Review of a minibinder against a bacterial DUF458 domain-containing protein

The target is a bacterial DUF458 domain-containing protein, with this sequence: MKKSENGFYSPSKGQLNITSVINEVGGFVDEEPSSFYSLIIGTDSQAHKNNGKSEIDYVTAIVIYRKGKGARYFWRKEKHYKFPILRDKIYTETLMSLDVAQKLVPEIRKIVSPAKYDLEIHIDVGPLGPTREMIREVVGMVTGNGFVAKTKPESWGASSVADKHT

The starting design is a 90-residue minibinder: QRLDGLKEISRKSFKEYLEELEEKIDEMDDEEDKEEKENLESELVILKQYNKFINYKAYIDGNGQARVLLGNTLFFRKDGKMSAEYVENQ

The predicted pose of the binder on its target:
């Protein structure tokens, strides 16, 4: 079993392929069809050393949030062995989120009415930090691929999941 | 306009470009070539991500360096760092 682009994890269900994630999202919406949902995709990362060697864990999260009532989430981890400069780290995170979104969202649209949810790509950049110069560029990457971007402070989904699983 | 002077290449050629870049990086000295090696390693990591997409286009510029278009965003190295610029369709 490969832990690459099709393998996700759930706290309650363990390891899932992307088809199973799609079905779990659809099932969660079907449990309360009168509620409104947010489908959130984002990637965040944490750098560390292991036996003196540089490692960085990129965590891509898929969150289905039932507004005001709770969420389910799924994540995928990809480990890299070189520390990138901050700018390149943000590009990599954005591309990892776009990869998941381009594979997931069309399938979700087949089984969940667009009236039931909004879709957001969360990007870990904001106006009050070292990534502020990148905001326009990275938002443009997301919107240029047909998705809605959210930045700090409204981008919470990826960092919350990444903190739990890195 | 932003694509003027770029030669589109096949995905096979783009993968070959990445392999050649990786070989170049492996031959570089960690201390003597440190800054340039790190820049090329970062470029390789980013450019490899595009192989996961079905809708990217790859180009070679006049300096023999790759540029990659995904959606409306062209990625390339400018002044030693990766950059992203908007490209208007049609």
């Amino acid at each position: 079993m490969k832990k690459s682009e099709n393998g996700f994890y759930s706290p309650s269900k363990g390891q899932l392929n992307i088809t199973s994630v799609i079905n779990e999202v659809g099932g969660f919406v079907d449990e309360e069809p009168s509620s409104f949902y947010s489908l959130i995709i984002g990637t965040d990362s944490q750098a560390h050393k292991n036996n003196g060697k540089s490692e960085i864990d990129y965590v891509t999260a898929i969150v289905i949030y039932r507004k005001g009532k709770g969420a389910r989430y799924f994540w995928r981890k990809e480990k890299h062995y070189k520390f990138p400069i901050l700018r390149d780290k943000i590009y990599t995170e954005t591309l990892m989120s776009l990869d998941v979104a381009q594979k997931l969202v069309p399938e979700i649209r087949k089984i969940v009415s667009p009236a039931k949810y909004d879709l957001e790509i969360h990007i870990d950049v904001g106006p009050l930090g070292p990534t502020r110069e990148m905001i326009r560029e990275v938002v443009g990457m997301v919107t240029g691929n047909g998705f809605v971007a959210k930045t700090k402070p409204e981008s919470w989904g990826a960092s919350s999941v990444a903190d739990k699983h890195t | 306009q932003r694509l003027d002077g770029l030669k589109e290449i096949s995905r096979k050629s783009f993968k070959e470009y990445l392999e050649e870049l990786e070989e170049k990086i492996d031959e570089m000295d960690d201390e003597e070539d440190k800054e340039e090696k790190e820049n090329l390693e970062s470029e390789l990591v980013i450019l490899k991500q595009y192989n996961k997409f079905i809708n990217y286009k790859a180009y070679i510029d006049g300096n023999g360096q790759a540029r990659v278009l995904l959606g409306n965003t062209l990625f390339f190295r400018k002044d030693g760092k990766m950059s992203a610029e908007y490209v208007e369709n049609q």

All structures here are computed models of the complex, so every binding outcome is a prediction rather than a measurement.

Trial 1 makes K52Y in the starting design, which serves as the template until a variant outranks it. Lys52, on the binder's second helix, forms a salt bridge with target Glu78 and lies against Asp99. Predicted binding is sharply reduced. The tyrosine touches target Lys3 and makes a backbone hydrogen bond with Gln102, but these probably cannot repay the lost charge pair. The mutation is dropped.

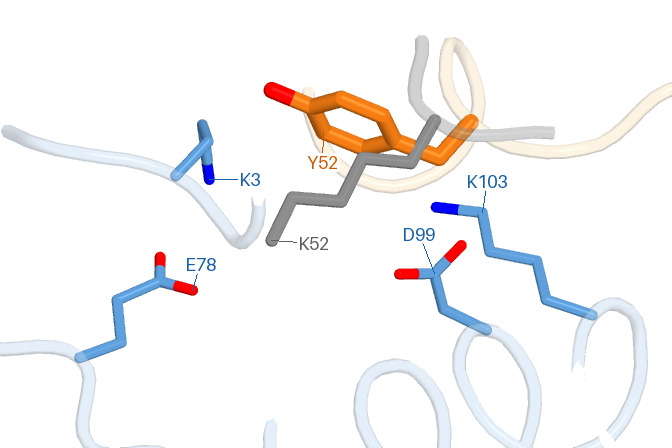
K52Y with target Lys3, Glu78, Asp99 and Lys103, showing the old side chain in gray, the new one in orange and target residues in blue. Dashes in these pictures mark polar contacts in a single prediction; some don't hold up in repeat predictions, and the text doesn't count them.

Trial 2 tests Q49R on the same helix, where Gln49 rests on target Leu95. The variant ranks far worse, and the template stands. Arg49 pairs with target Glu78 and touches Leu95 and Met96, while binder Ser42 loses its packing against target Asp88. The arginine may compete with binder Lys52 for Glu78 or shift the helix, so an added salt bridge need not be a net gain.

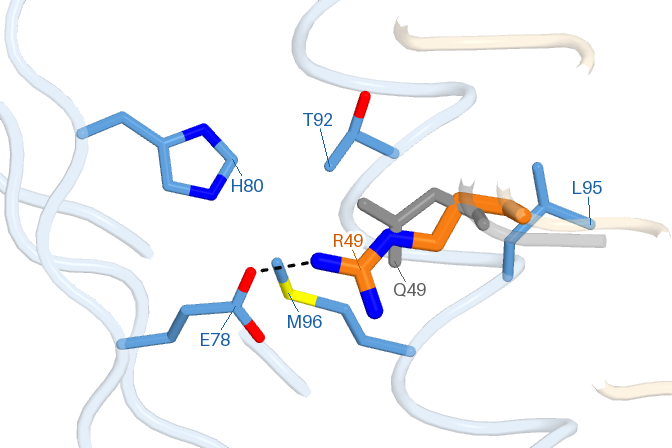
Q49R with target Glu78, His80, Thr92, Leu95 and Met96.

Trial 3 combines K12E and K52R. Lys12, on the binder's first helix, has no lasting contact with the target, while Lys52 meets target Glu78 and Asp99. The predicted effect is positive, and both mutations enter the template. Glu12 makes no stable contact either, whereas Arg52 keeps the lysine's partners and adds a backbone hydrogen bond with target Lys103. Retaining the charge while offering more hydrogen-bond donors could help, but the trial does not separate the two mutations.

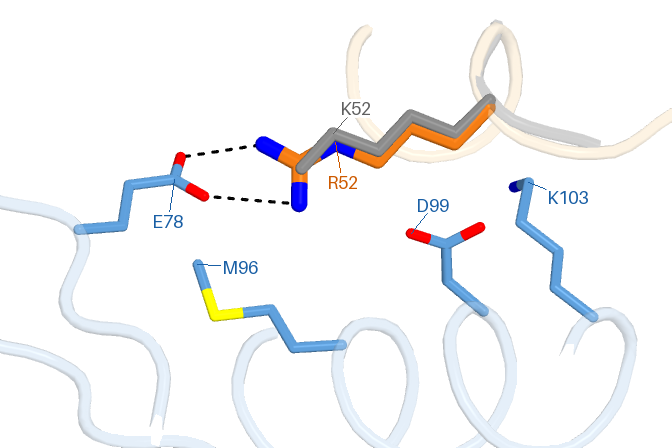
K52R with target Glu78, Met96, Asp99 and Lys103.

Trial 4 makes A84I on the binder's fourth strand, where Ala84 touches target Glu137 and forms a backbone hydrogen bond with it. By the model, this design is more likely to bind, and it becomes the template. Ile84 gives up the hydrogen bond but lies against both Glu137 and Met141 of the target, as binder Thr73 loses touch with Met141. Binder Tyr86 gains contacts with target Gly140 and the Glu137 backbone, and binder Arg52 gains a salt bridge with target Asp99. The larger hydrophobic side chain likely fills space that alanine leaves open.

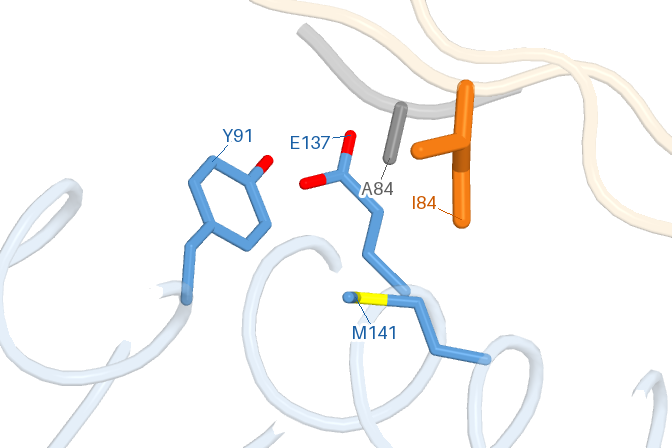
A84I with target Tyr91, Glu137 and Met141.

Trial 5 introduces Y50L on the binder's second helix, where Tyr50 contacts target Leu95. Predicted binding is improved, and the mutation is carried forward. Leu50 still meets Leu95, and binder Glu41, Ser42 and Gln49 gain packing against target Lys82, Asp88 and Thr92, respectively. Binder Arg52 loses its contacts with target Asp99 but also escapes the nearby positive charge of target Arg76. Leucine may let the whole helix settle more comfortably.

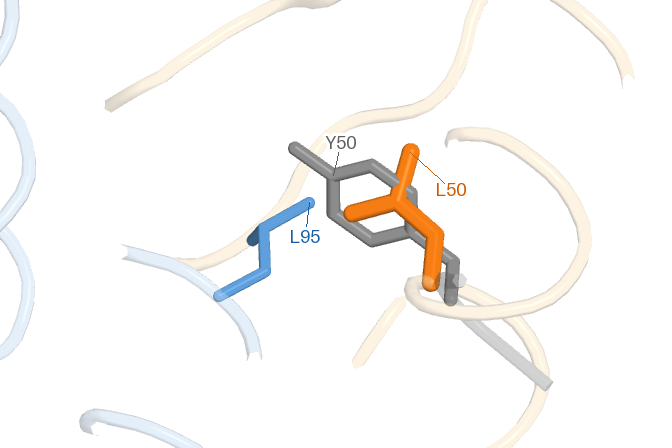
Y50L with target Leu95.

Trial 6 makes S13E on the binder's first helix, where Ser13 has no persistent partner on the target. Predicted binding is essentially unchanged, and the template keeps serine. The glutamate finds no partner either, which probably explains why its charge matters so little.

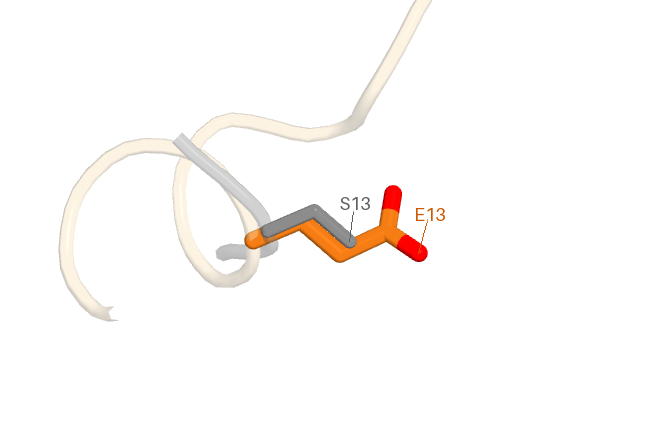
S13E, with no target residue near enough to be drawn.

Trial 7 pairs S42V with I84K. In the template, Ser42 touches target Asp88, and Ile84 sits against target Tyr91, Glu137 and Met141. The model finds this variant far less likely to bind, and it is set aside. It cannot be placed on the target with confidence, so there are no new contacts to interpret. A charge in a largely hydrophobic site could be costly, as could a branched nonpolar group beside Asp88, but neither mutation can be blamed individually.

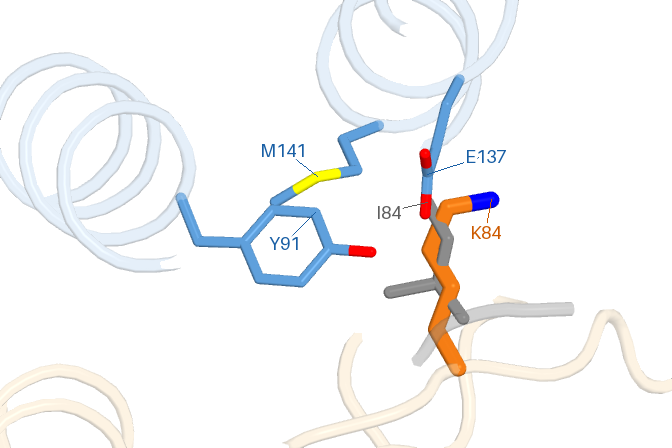
I84K with target Tyr91, Glu137 and Met141.

Trial 8 combines T73I and Y86P. Thr73, on the binder's third strand, touches target Met141 in the current template. Tyr86, on the fourth, lies against target Glu137 and Gly140 and hydrogen bonds to the Glu137 backbone. The pair ranks about level with the template and is not kept. Ile73 reaches target Met141 and Gly144, and the backbone of binder Asn72 hydrogen bonds to that of Gly144, while Pro86 holds no stable contact. Gains and losses may cancel, or both may be minor.

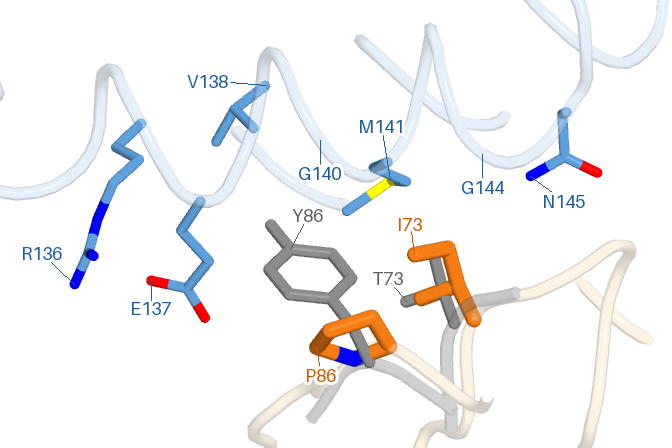
T73I and Y86P with target Arg136, Glu137, Val138, Gly140, Met141, Gly144 and Asn145.

Trial 9 tests Y56R in a binder loop, where Tyr56 does not consistently touch the target. The predicted effect is neutral, so the template stays. Arg56 also lacks a regular partner, suggesting that this position contributes little to the interface.

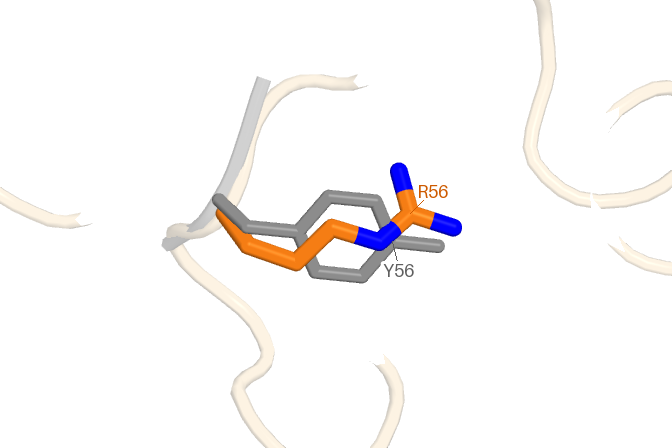
Y56R, with no target residue within drawing distance.

Trial 10 makes N72F in the loop before the binder's third strand, where Asn72 lies against target Gly144. The mutation is expected to hurt and is discarded. Phe72 still meets Gly144, but binder Leu70 and Gly71 lose their backbone hydrogen bonds with target Asn145, and binder Tyr86 loses its bond to the target Glu137 backbone. The bulky ring may push this part of the binder out of position.

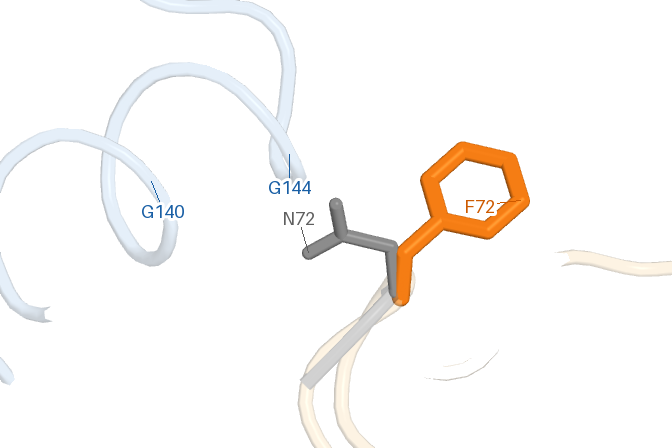
N72F with target Gly140 and Gly144.

Trial 11 introduces Y86N, replacing the binder tyrosine that touches target Glu137 and Gly140. The design ranks about the same and is not adopted. Asn86 keeps the hydrogen bond to the Glu137 backbone and the contact with Gly140, although packing against Glu137 goes, as does the bond from binder Gly71 to target Asn145. The aromatic ring appears dispensable.

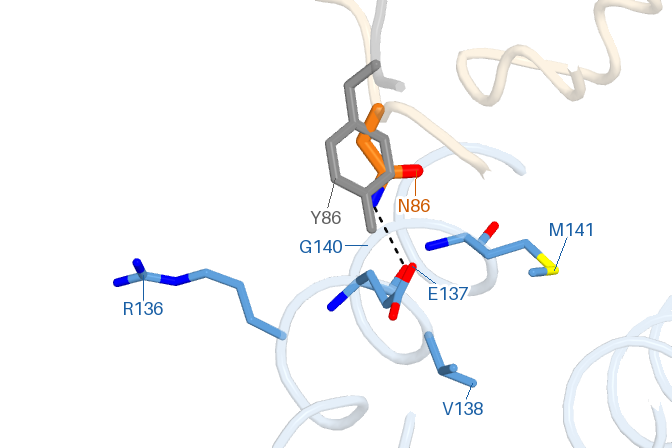
Y86N with target Arg136, Glu137, Val138, Gly140 and Met141.

Trial 12 tests N72Y at the binder asparagine that rests on target Gly144. The predicted effect is negative, and Asn72 stays. Tyr72 keeps that contact and adds a hydrogen bond between its backbone and that of Gly144, while binder Thr73 parts from target Met141. Phenylalanine and tyrosine disturb different contacts, but both results suggest that a large ring fits poorly this close to the target helix.

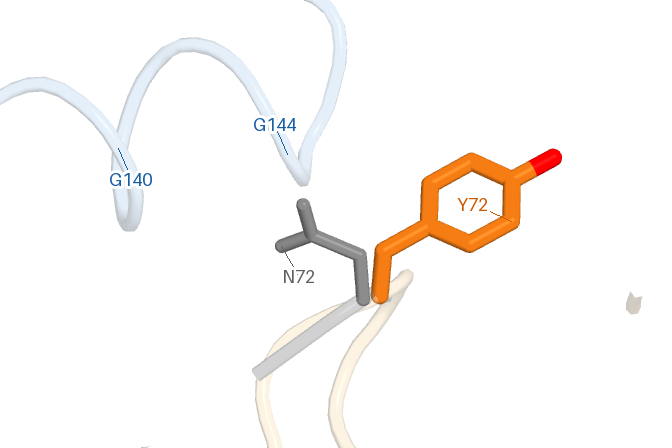
N72Y with target Gly140 and Gly144.

Trial 13 makes L50F, where binder Leu50 meets target Leu95. The model rates the variant about as likely to bind, and leucine is retained. Phe50 also meets Leu95. Elsewhere, gains such as a hydrogen bond from binder Gln49 to target Thr92 accompany lost packing against target Asp88, Met96 and Met141. Since a ring is tolerated, the original tyrosine's disadvantage may lie in its hydroxyl group more than its size.

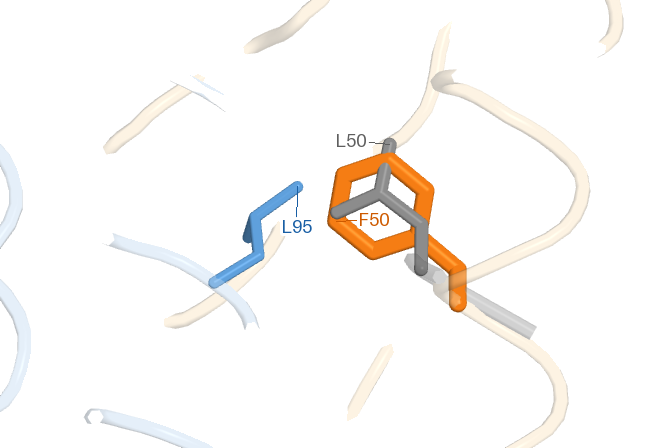
L50F with target Leu95.

Trial 14 tries Y86H at the binder position that contacts target Glu137 and Gly140. Predicted binding holds steady, and the template is unaltered. His86 preserves the bond to the Glu137 backbone and the Gly140 contact, so the tyrosine's additional packing against Glu137 seems to be worth little.

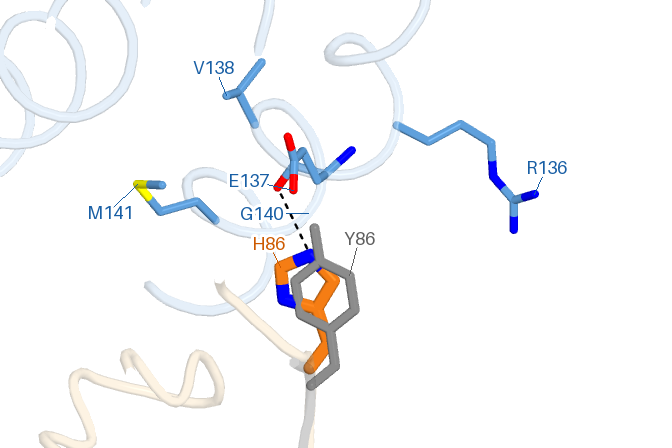
Y86H with target Arg136, Glu137, Val138, Gly140 and Met141.

Trial 15 makes E43N on the binder's second helix, where Glu43 only grazes target Asp88. The mutation is expected neither to help nor to hurt, and it is left out. Asn43 is equally marginal, and binder Glu41 loses its salt bridge with target Lys82. Removing a negative charge near Asp88 might offset that loss, but the contacts do not settle this.

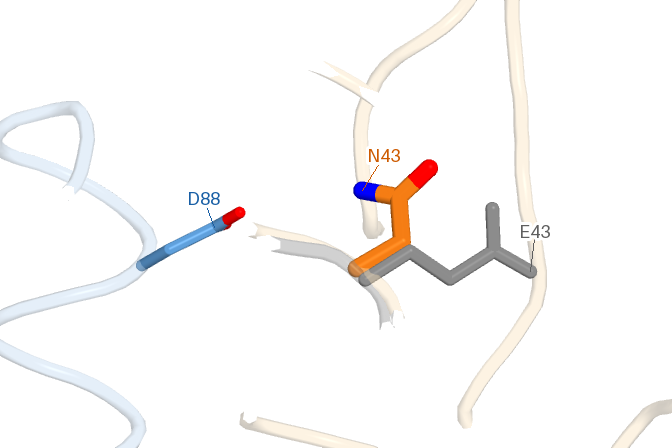
E43N with target Asp88.

Trial 16 tests Y86M, replacing the binder side chain that hydrogen bonds to the target Glu137 backbone and lies against Glu137 and Gly140. The ranking is about the same, and tyrosine remains. Met86 touches both residues without the hydrogen bond, which suggests that the bond is also optional.

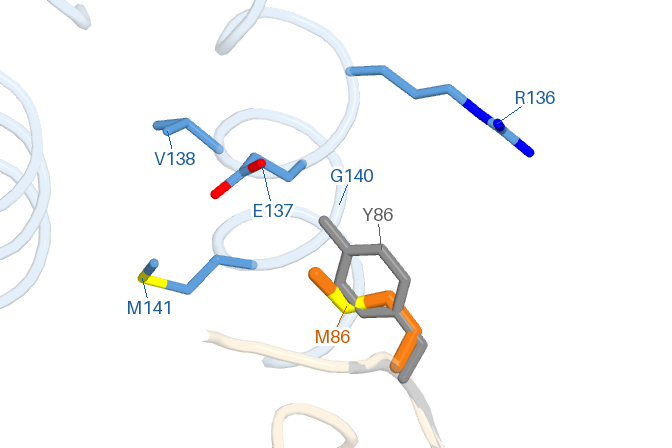
Y86M with target Arg136, Glu137, Val138, Gly140 and Met141.

The best design is the template from trial 5, which carries K12E, Y50L, K52R and A84I and ranks far better than the start in predicted binding. Its modeled interface is confident, and its sequence is: QRLDGLKEISRESFKEYLEELEEKIDEMDDEEDKEEKENLESELVILKQLNRFINYKAYIDGNGQARVLLGNTLFFRKDGKMSIEYVENQ

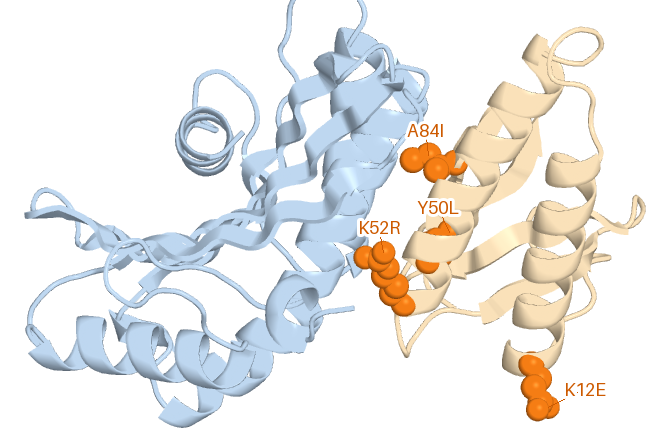
The whole final complex, with the target in pale blue, the binder in pale orange and the side chains changed by K12E, Y50L, K52R and A84I as orange spheres.

The predictions favor a binder that covers the hydrophobic helical surface around target Tyr91, Leu95 and Met141. On the binder, position 84 does better with isoleucine than alanine, and position 50 does better with leucine than tyrosine, with phenylalanine about equal to leucine. Binder Ile46, Phe53 and Phe75 also cover this surface, though no trial tests them. Beside it, the models favor a positive side chain at binder position 52 to pair with target Glu78, with arginine in the best design. They also prefer glutamine to arginine at binder position 49, and a compact asparagine at 72, where the loop approaches target Gly144 and Asn145.

The choices to avoid in the binder, by these predictions, are tyrosine at 52, arginine at 49, aromatic rings at 72, and the combination of valine at 42 with lysine at 84. Binder position 86 accepts varied side chains despite touching the target, and the mutations tried at 13, 43 and 56 leave predicted binding about where it is.